Q: The target is a DUF7426 family protein from Corynebacterium.

Target sequence: MANLGELYDFLTPEDISLTINGVEYKIEPSADVVLRFIADYNSLETFDDTDIAKISAPLVGSEWTEKDGFTGGLPEEMKQAGVPEGVIARVVVTAMLFYKFDEQTATDYYQHGDLGKALKDWNQRMEKAVTEAFEETA

Starting minibinder sequence: MGVQETLQSFFRKIAKATTPEEAQEVLREIIRYFEENAELLPSQKEVYRDFVEAVREADPNDVEAMKKIVADFVKRFNANSARRLFRAFQ

Here is the predicted structure of the unmutated complex.
């Protein structure tokens, strides 16, 4: 059995900074939280809203349940500051996109609120990157 | 880290292949990886199955065809990840 070591010794998760109503919030998950999230995402063939909320909440230091919604972490701070639930959900989805997809996808969604377009644009960038890499080496 | 990053590594290897033997070895490495290590979702198994069938049907002396097979596999695997999420928000 080969031990390849701790992957995140070679990767450092980036932090996210955002401002709502003049208050700065930071999303700074540890490497193991990001790895767990990616594994959880990759384990689900189909998702519903509760699946997304449950697997994503740890990225923002929170926990999600059907009874209580988001509790603890950044969502709790945001609730106490008067941030609407819809905006909190937007922040959590933004974090999920950042760590599973890329910064551009997360930024596009955060700024425009259109998940479908952000994912379509992400896929088009991935297809182009693969095509260009093939052409550059050929 | 995840399967997506591993696939990118394999794609970089096949892109550098210049002989049929080099390309064939990369294809075997990919298949070995998925058979030994990957826990694939049903929709990902379909993508992988199509890849394996394409490898079996390919001319083993056609390096460019083998490169295209891997490129298509990577593209479809990436698209699967986005499509699963997109459907959750429909």
């Amino acid at each position: 059995m080969a031990n390849l070591g701790e992957l995140y010794d070679f990767l450092t998760p980036e932090d996210i900074s955002l401002t709502i109503n003049g208050v700065e919030y930071k999303i700074e998950p540890s490497a193991d939280v990001v790895l767990r999230f990616i594994a959880d995402y990759n384990s689900l063939e189909t998702f519903d809203d509760t699946d997304i909320a449950k697997i994503s909440a740890p990225l923002v230091g929170s926990e999600w349940t059907e009874k209580d919604g988001f509790t603890g972490g950044l969502p709790e701070e945001m609730k106490q500051a008067g941030v609407p639930e819809g905006v909190i959900a937007r922040v959590v989805v933004t974090a999920m996109l950042f760590y599973k997809f890329d910064e551009q996808t997360a930024t596009d969604y955060y700024q425009h609120g259109d998940l479908g377009k952000a994912l379509k644009d992400w896929n088009q960038r991935m297809e182009k990157a693969v095509t260009e890499a093939f052409e550059e080496t050929a | 880290m995840g399967v997506q990053e591993t696939l990118q590594s394999f794609f970089r290897k096949i892109a550098k292949a210049t002989t049929p033997e080099e390309a064939q070895e990369v294809l075997r490495e990919i298949i070995r990886y998925f058979e030994e290590n990957a826990e694939l979702l049903p929709s990902q198994k379909e993508v992988y199955r199509d890849f394996v069938e394409a490898v079996r049907e390919a001319d083993p002396n056609d390096v460019e065809a083998m490169k295209k097979i891997v490129a298509d596999f990577v593209k479809r695997f990436n698209a699967n990840s986005a499509r699963r999420l997109f459907r959750a928000f429909q």

A: The structures and outcomes here are all predictions, with no binding measurements behind them.

Q: The first trial makes R84->Q and A88->L in the binder's helix 4. Both old residues touch target F47, and R84 also meets target E45 and hydrogen-bonds to the L44 backbone. Does the pair strengthen or weaken the complex?

A: It weakens the predicted complex, so the starting design remains the template. No reliable pose emerges, which leaves the cause open.

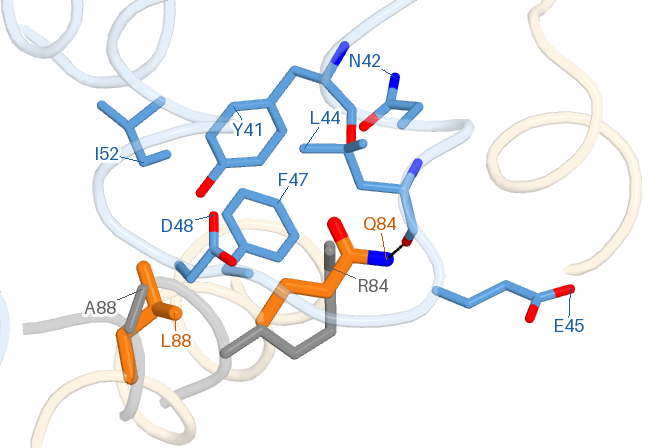
R84->Q and A88->L near target L44, E45 and F47, with old side chains gray, new ones orange and target residues blue. These views use one predicted model apiece and draw its polar contacts as dashes; the text goes by what most predictions agree on, which may be fewer bonds.

Q: Binder F11 in helix 1 rests against target V130, A133 and F134, and loop residue P42 against target E45. Say what F11->Y with P42->D does to the interaction.

A: It loosens the modelled interaction, and the template stays. The pose is uncertain, though a hydroxyl in a hydrophobic patch or an acid beside target E45 could be costly.

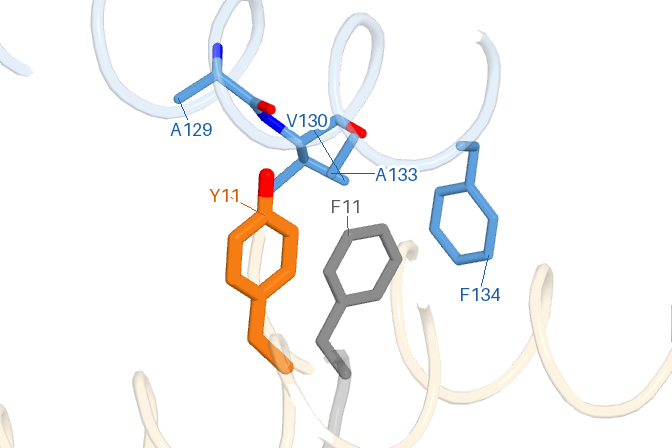
F11->Y beside target V130, A133 and F134.

Q: In helix 4, binder E64 has no lasting contact, while the S81 backbone hydrogen-bonds to target Y41. With E64->W and S81->E, does the binder become less sticky?

A: No, it is predicted to be far stickier, and this becomes the template. W64 lies against target F134, E81 grazes target Y41 and F101, and binder R84 and A88 gain hydrogen bonds to the target backbone at E45 and D49. Helix 4 may sit better, but neither mutation can be credited alone.

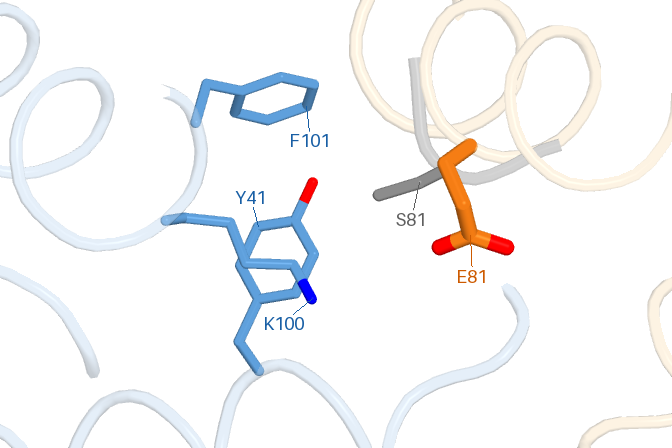
S81->E beside target Y41, K100 and F101.

Q: The binder's loop residue S43 hydrogen-bonds to target E45 through both backbone and side chain. Does S43->G strengthen or weaken the complex?

A: It greatly strengthens the computed complex and is carried forward. G43 only brushes target L44 and E45, but binder K45 gains a salt bridge to target E45, and binder L40 and P42 reach target N42 and S43. Glycine's flexibility probably lets the loop settle differently.

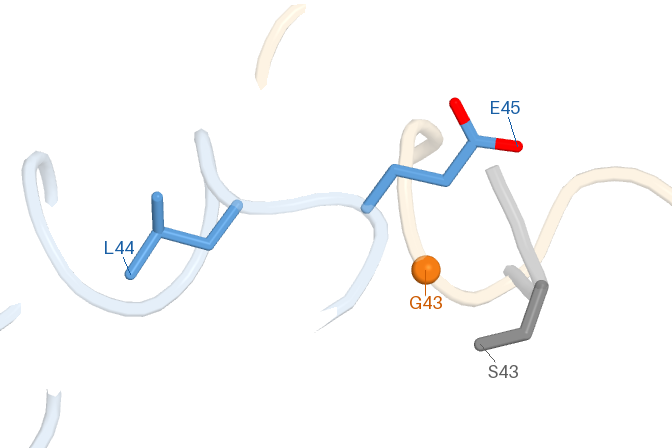
S43->G near target L44 and E45, with the old binder laid onto the new pose.

Q: Binder F11 starts out against target V130, A133 and F134, and K45 in helix 3 holds that salt bridge. Say what F11->V with K45->R does to the interaction.

A: It tightens the predicted interaction, and both enter the template. V11 touches only target V130, and R45 keeps the bridge. Binder Q8 gains a hydrogen bond to the target's A129 backbone, and A15 meets target F134. The smaller valine may let helix 1 approach, though this trial cannot separate the mutations.

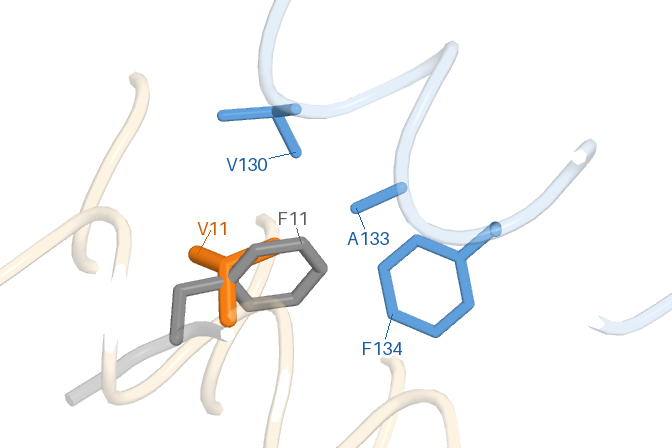
F11->V beside target V130, A133 and F134.

Q: Binder loop residue E39 grazes target N42, and R45 pairs with target E45. With E39->S and R45->K, does the binder become less sticky?

A: No, it is modelled as about equally sticky, so the template is unchanged. S39 skims target N42 and S43, and K45 keeps the salt bridge, suggesting that either positive side chain serves.

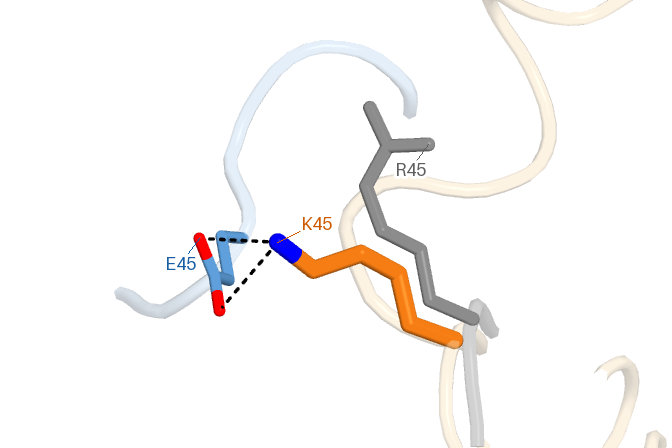
R45->K beside target E45.

Q: Binder R84 hydrogen-bonds to the target backbone at L44 and E45 and leans on target F47. Does R84->S strengthen or weaken the complex?

A: It does neither in the prediction, and the template keeps R84. Serine loses those bonds but still touches target F47, while binder E81 trades target Y41 for a salt bridge with target K100. The bonds may be dispensable, or the bridge may compensate.

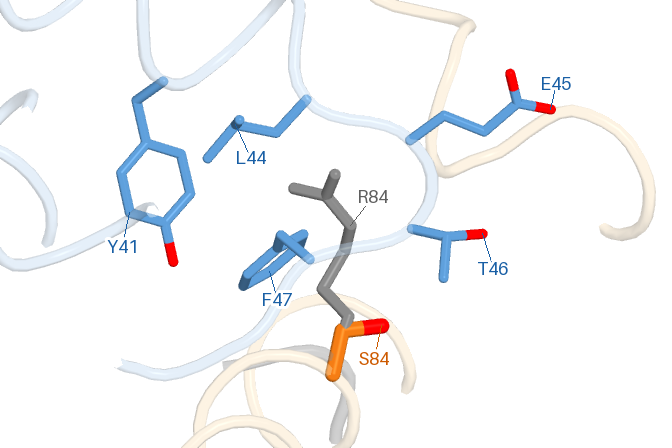
R84->S beside target L44, E45 and F47.

Q: Binder N78 in helix 4 sits against target W122 and M126. Say what N78->I does to the interaction.

A: It loosens the computed interaction, so N78 stays. Isoleucine keeps both contacts and adds target N123, but binder Q8 loses target A129, and E81 no longer packs against target Y41. The branched side chain may nudge other parts of the interface out of place.

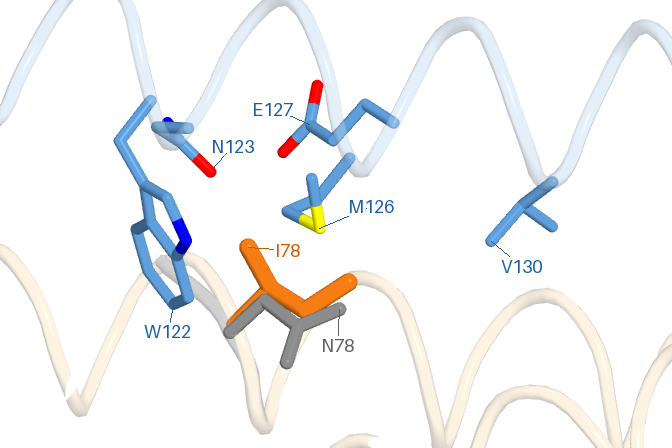
N78->I beside target W122, N123 and M126.

Q: On the same helix, A82 touches target L119 and W122. A88 touches target F47 and D48 and shares a backbone hydrogen bond with target D49. With A82->L and A88->S, does the binder become less sticky?

A: Yes, it is predicted to be far less sticky, and neither is kept. L82 touches target L119 and N123, losing W122. S88 retains only target F47, and binder F89 loses target D49. Crowding at 82 or polarity at 88 could unseat the helix end.

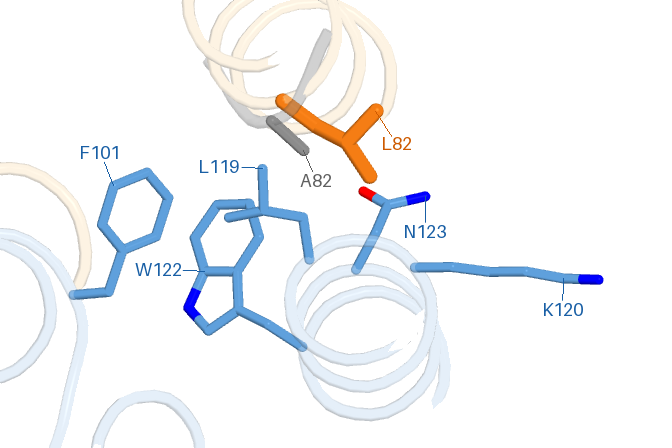
A82->L beside target L119, W122 and N123.

Q: Binder E22 in helix 2 makes no stable contact, and K67 in helix 4 lies against target F134. Does E22->Q with K67->Q strengthen or weaken the complex?

A: Neither, as modelled, so the template stands. Q22 stays off the interface, Q67 still meets target F134, and binder V74 picks up target V130. Neither charge appears necessary.

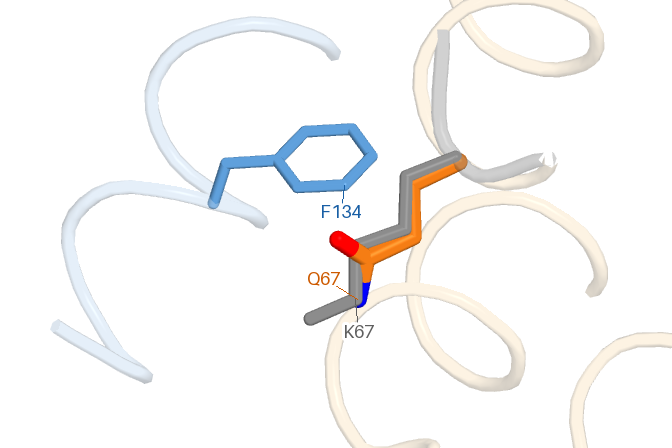
K67->Q beside target F134.

Q: Binder E39 has only its glancing contact with target N42. Say what E39->S alone does to the interaction.

A: Nothing notable; the predicted interaction holds, and E39 stays. Serine just brushes target N42 and S43, probably too lightly to matter. This also suggests that lysine and arginine are interchangeable at binder position 45, pointing to F11->V as the likelier source of the earlier gain.

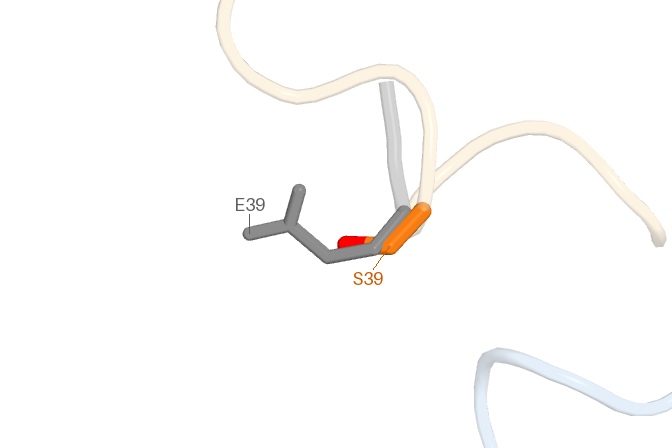
E39->S, with no target residue close enough to be drawn.

Q: E39->D alters that same loop position, and R45->Y replaces the salt-bridge partner of target E45. With both, does the binder become less sticky?

A: No, its expected stickiness is about the same, and the template stays. D39 skims target N42 and S43, while Y45 makes no lasting contact. The salt bridge therefore seems to contribute little in this template.

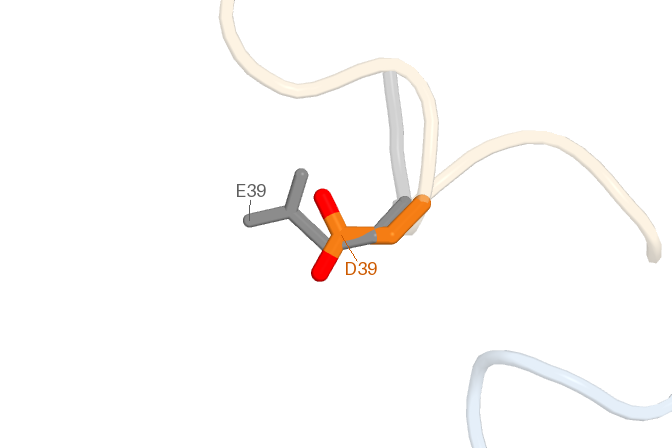
E39->D, with no target residue near enough to show.

Q: Binder A15 in helix 1 touches target F134, and its backbone hydrogen-bonds to target T137. Binder P42 rests on target S43 and E45. Does A15->F with P42->Y strengthen or weaken the complex?

A: It weakens the modelled complex, and both are dropped. F15 touches target A133, F134 and T137 but lacks the hydrogen bond, while Y42 adds target L44. Losing that bond or proline's hold on the loop's shape may outweigh the extra contact.

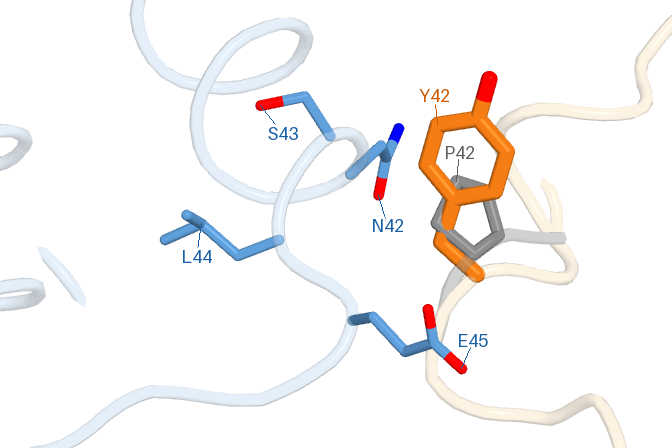
P42->Y beside target S43, L44 and E45.

Q: The backbone of binder A79 in helix 4 hydrogen-bonds to target N123. Say what A79->T does to the interaction.

A: The computed interaction holds about steady, so A79 remains. Threonine keeps that bond and adds a side-chain bond to target N123, which may merely replace one with water.

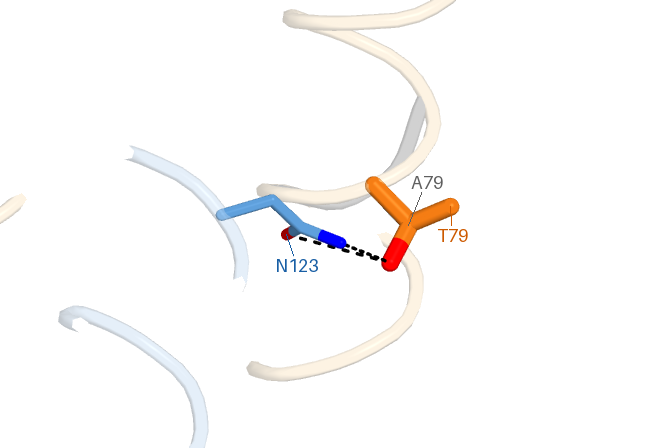
A79->T beside target N123.

Q: Binder R84 still bonds to the target's L44 and E45 backbone and touches target F47. With R84->F, does the binder become less sticky?

A: Yes, far less sticky in the prediction, so R84 stays. F84 touches target F47 without those bonds, binder E81 shifts toward target K100, and binder P42 loses target S43. Serine gives up the same bonds harmlessly, so the rigid, bulky ring is the likelier problem.

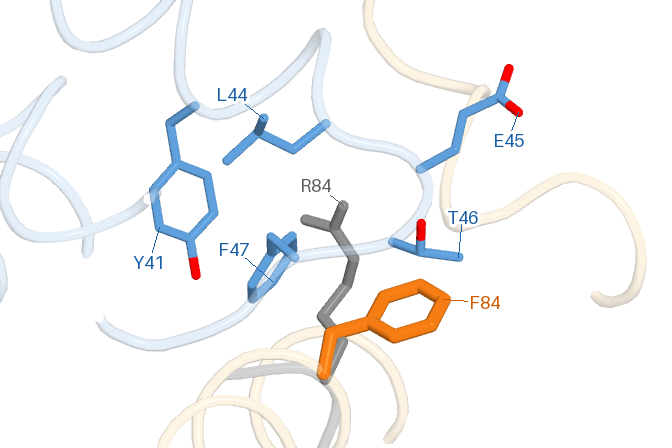
R84->F beside target L44, E45 and F47.

Q: Binder F89, near the end of helix 4, nestles against target D49, I52, V93 and L115. Does F89->G strengthen or weaken the complex?

A: It sharply weakens the predicted complex, and the template keeps F89. Glycine makes no stable contact, presumably leaving this largely hydrophobic patch uncovered, and it may also fray the helix.

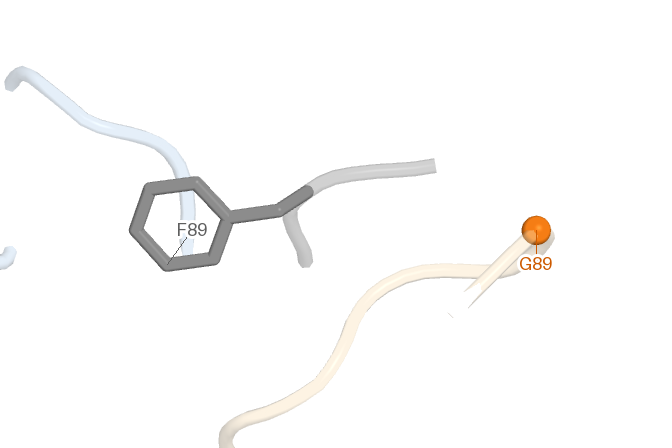
F89->G, with the old binder laid onto the new pose and no target residue close enough to be drawn.

Q: Which design ranks best overall?

A: The template carrying F11->V, S43->G, K45->R, E64->W and S81->E. It ranks far above the start in predicted binding, with a confidently modelled interface.

Its sequence: MGVQETLQSFVRKIAKATTPEEAQEVLREIIRYFEENAELLPGQREVYRDFVEAVREADPNDVWAMKKIVADFVKRFNANEARRLFRAFQ

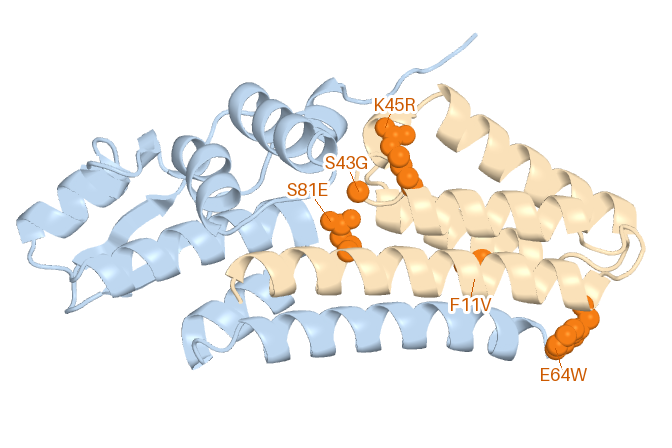
The whole final complex, with the target pale blue, the binder pale orange and side chains that differ from the start as orange spheres.

Q: What does this target want from a binder?

A: The predictions favor an interface carried mainly by helix 4, with large hydrophobic side chains near its end. Binder F89 covers target I52, V93 and L115, while L85, never varied, meets target I52, M96, F101 and L119. Nearby, they favor asparagine over isoleucine at 78, arginine or serine at 84, and small alanines at 82 and 88, though those alanines are only tested in paired mutations. W64 and E81 are favored together, with E81 bonding to target Y41, but W64 has no clear contact in the final model.

Elsewhere on the binder, they favor glycine at loop position 43 and, less certainly, proline at 42 and compact V11 and A15 facing target V130 and F134. Binder positions 22, 39, 45, 67 and 79 tolerate the substitutions tried. The predictions argue against stripping the ring from 89, placing one at 84, or adding bulk where small residues already fit.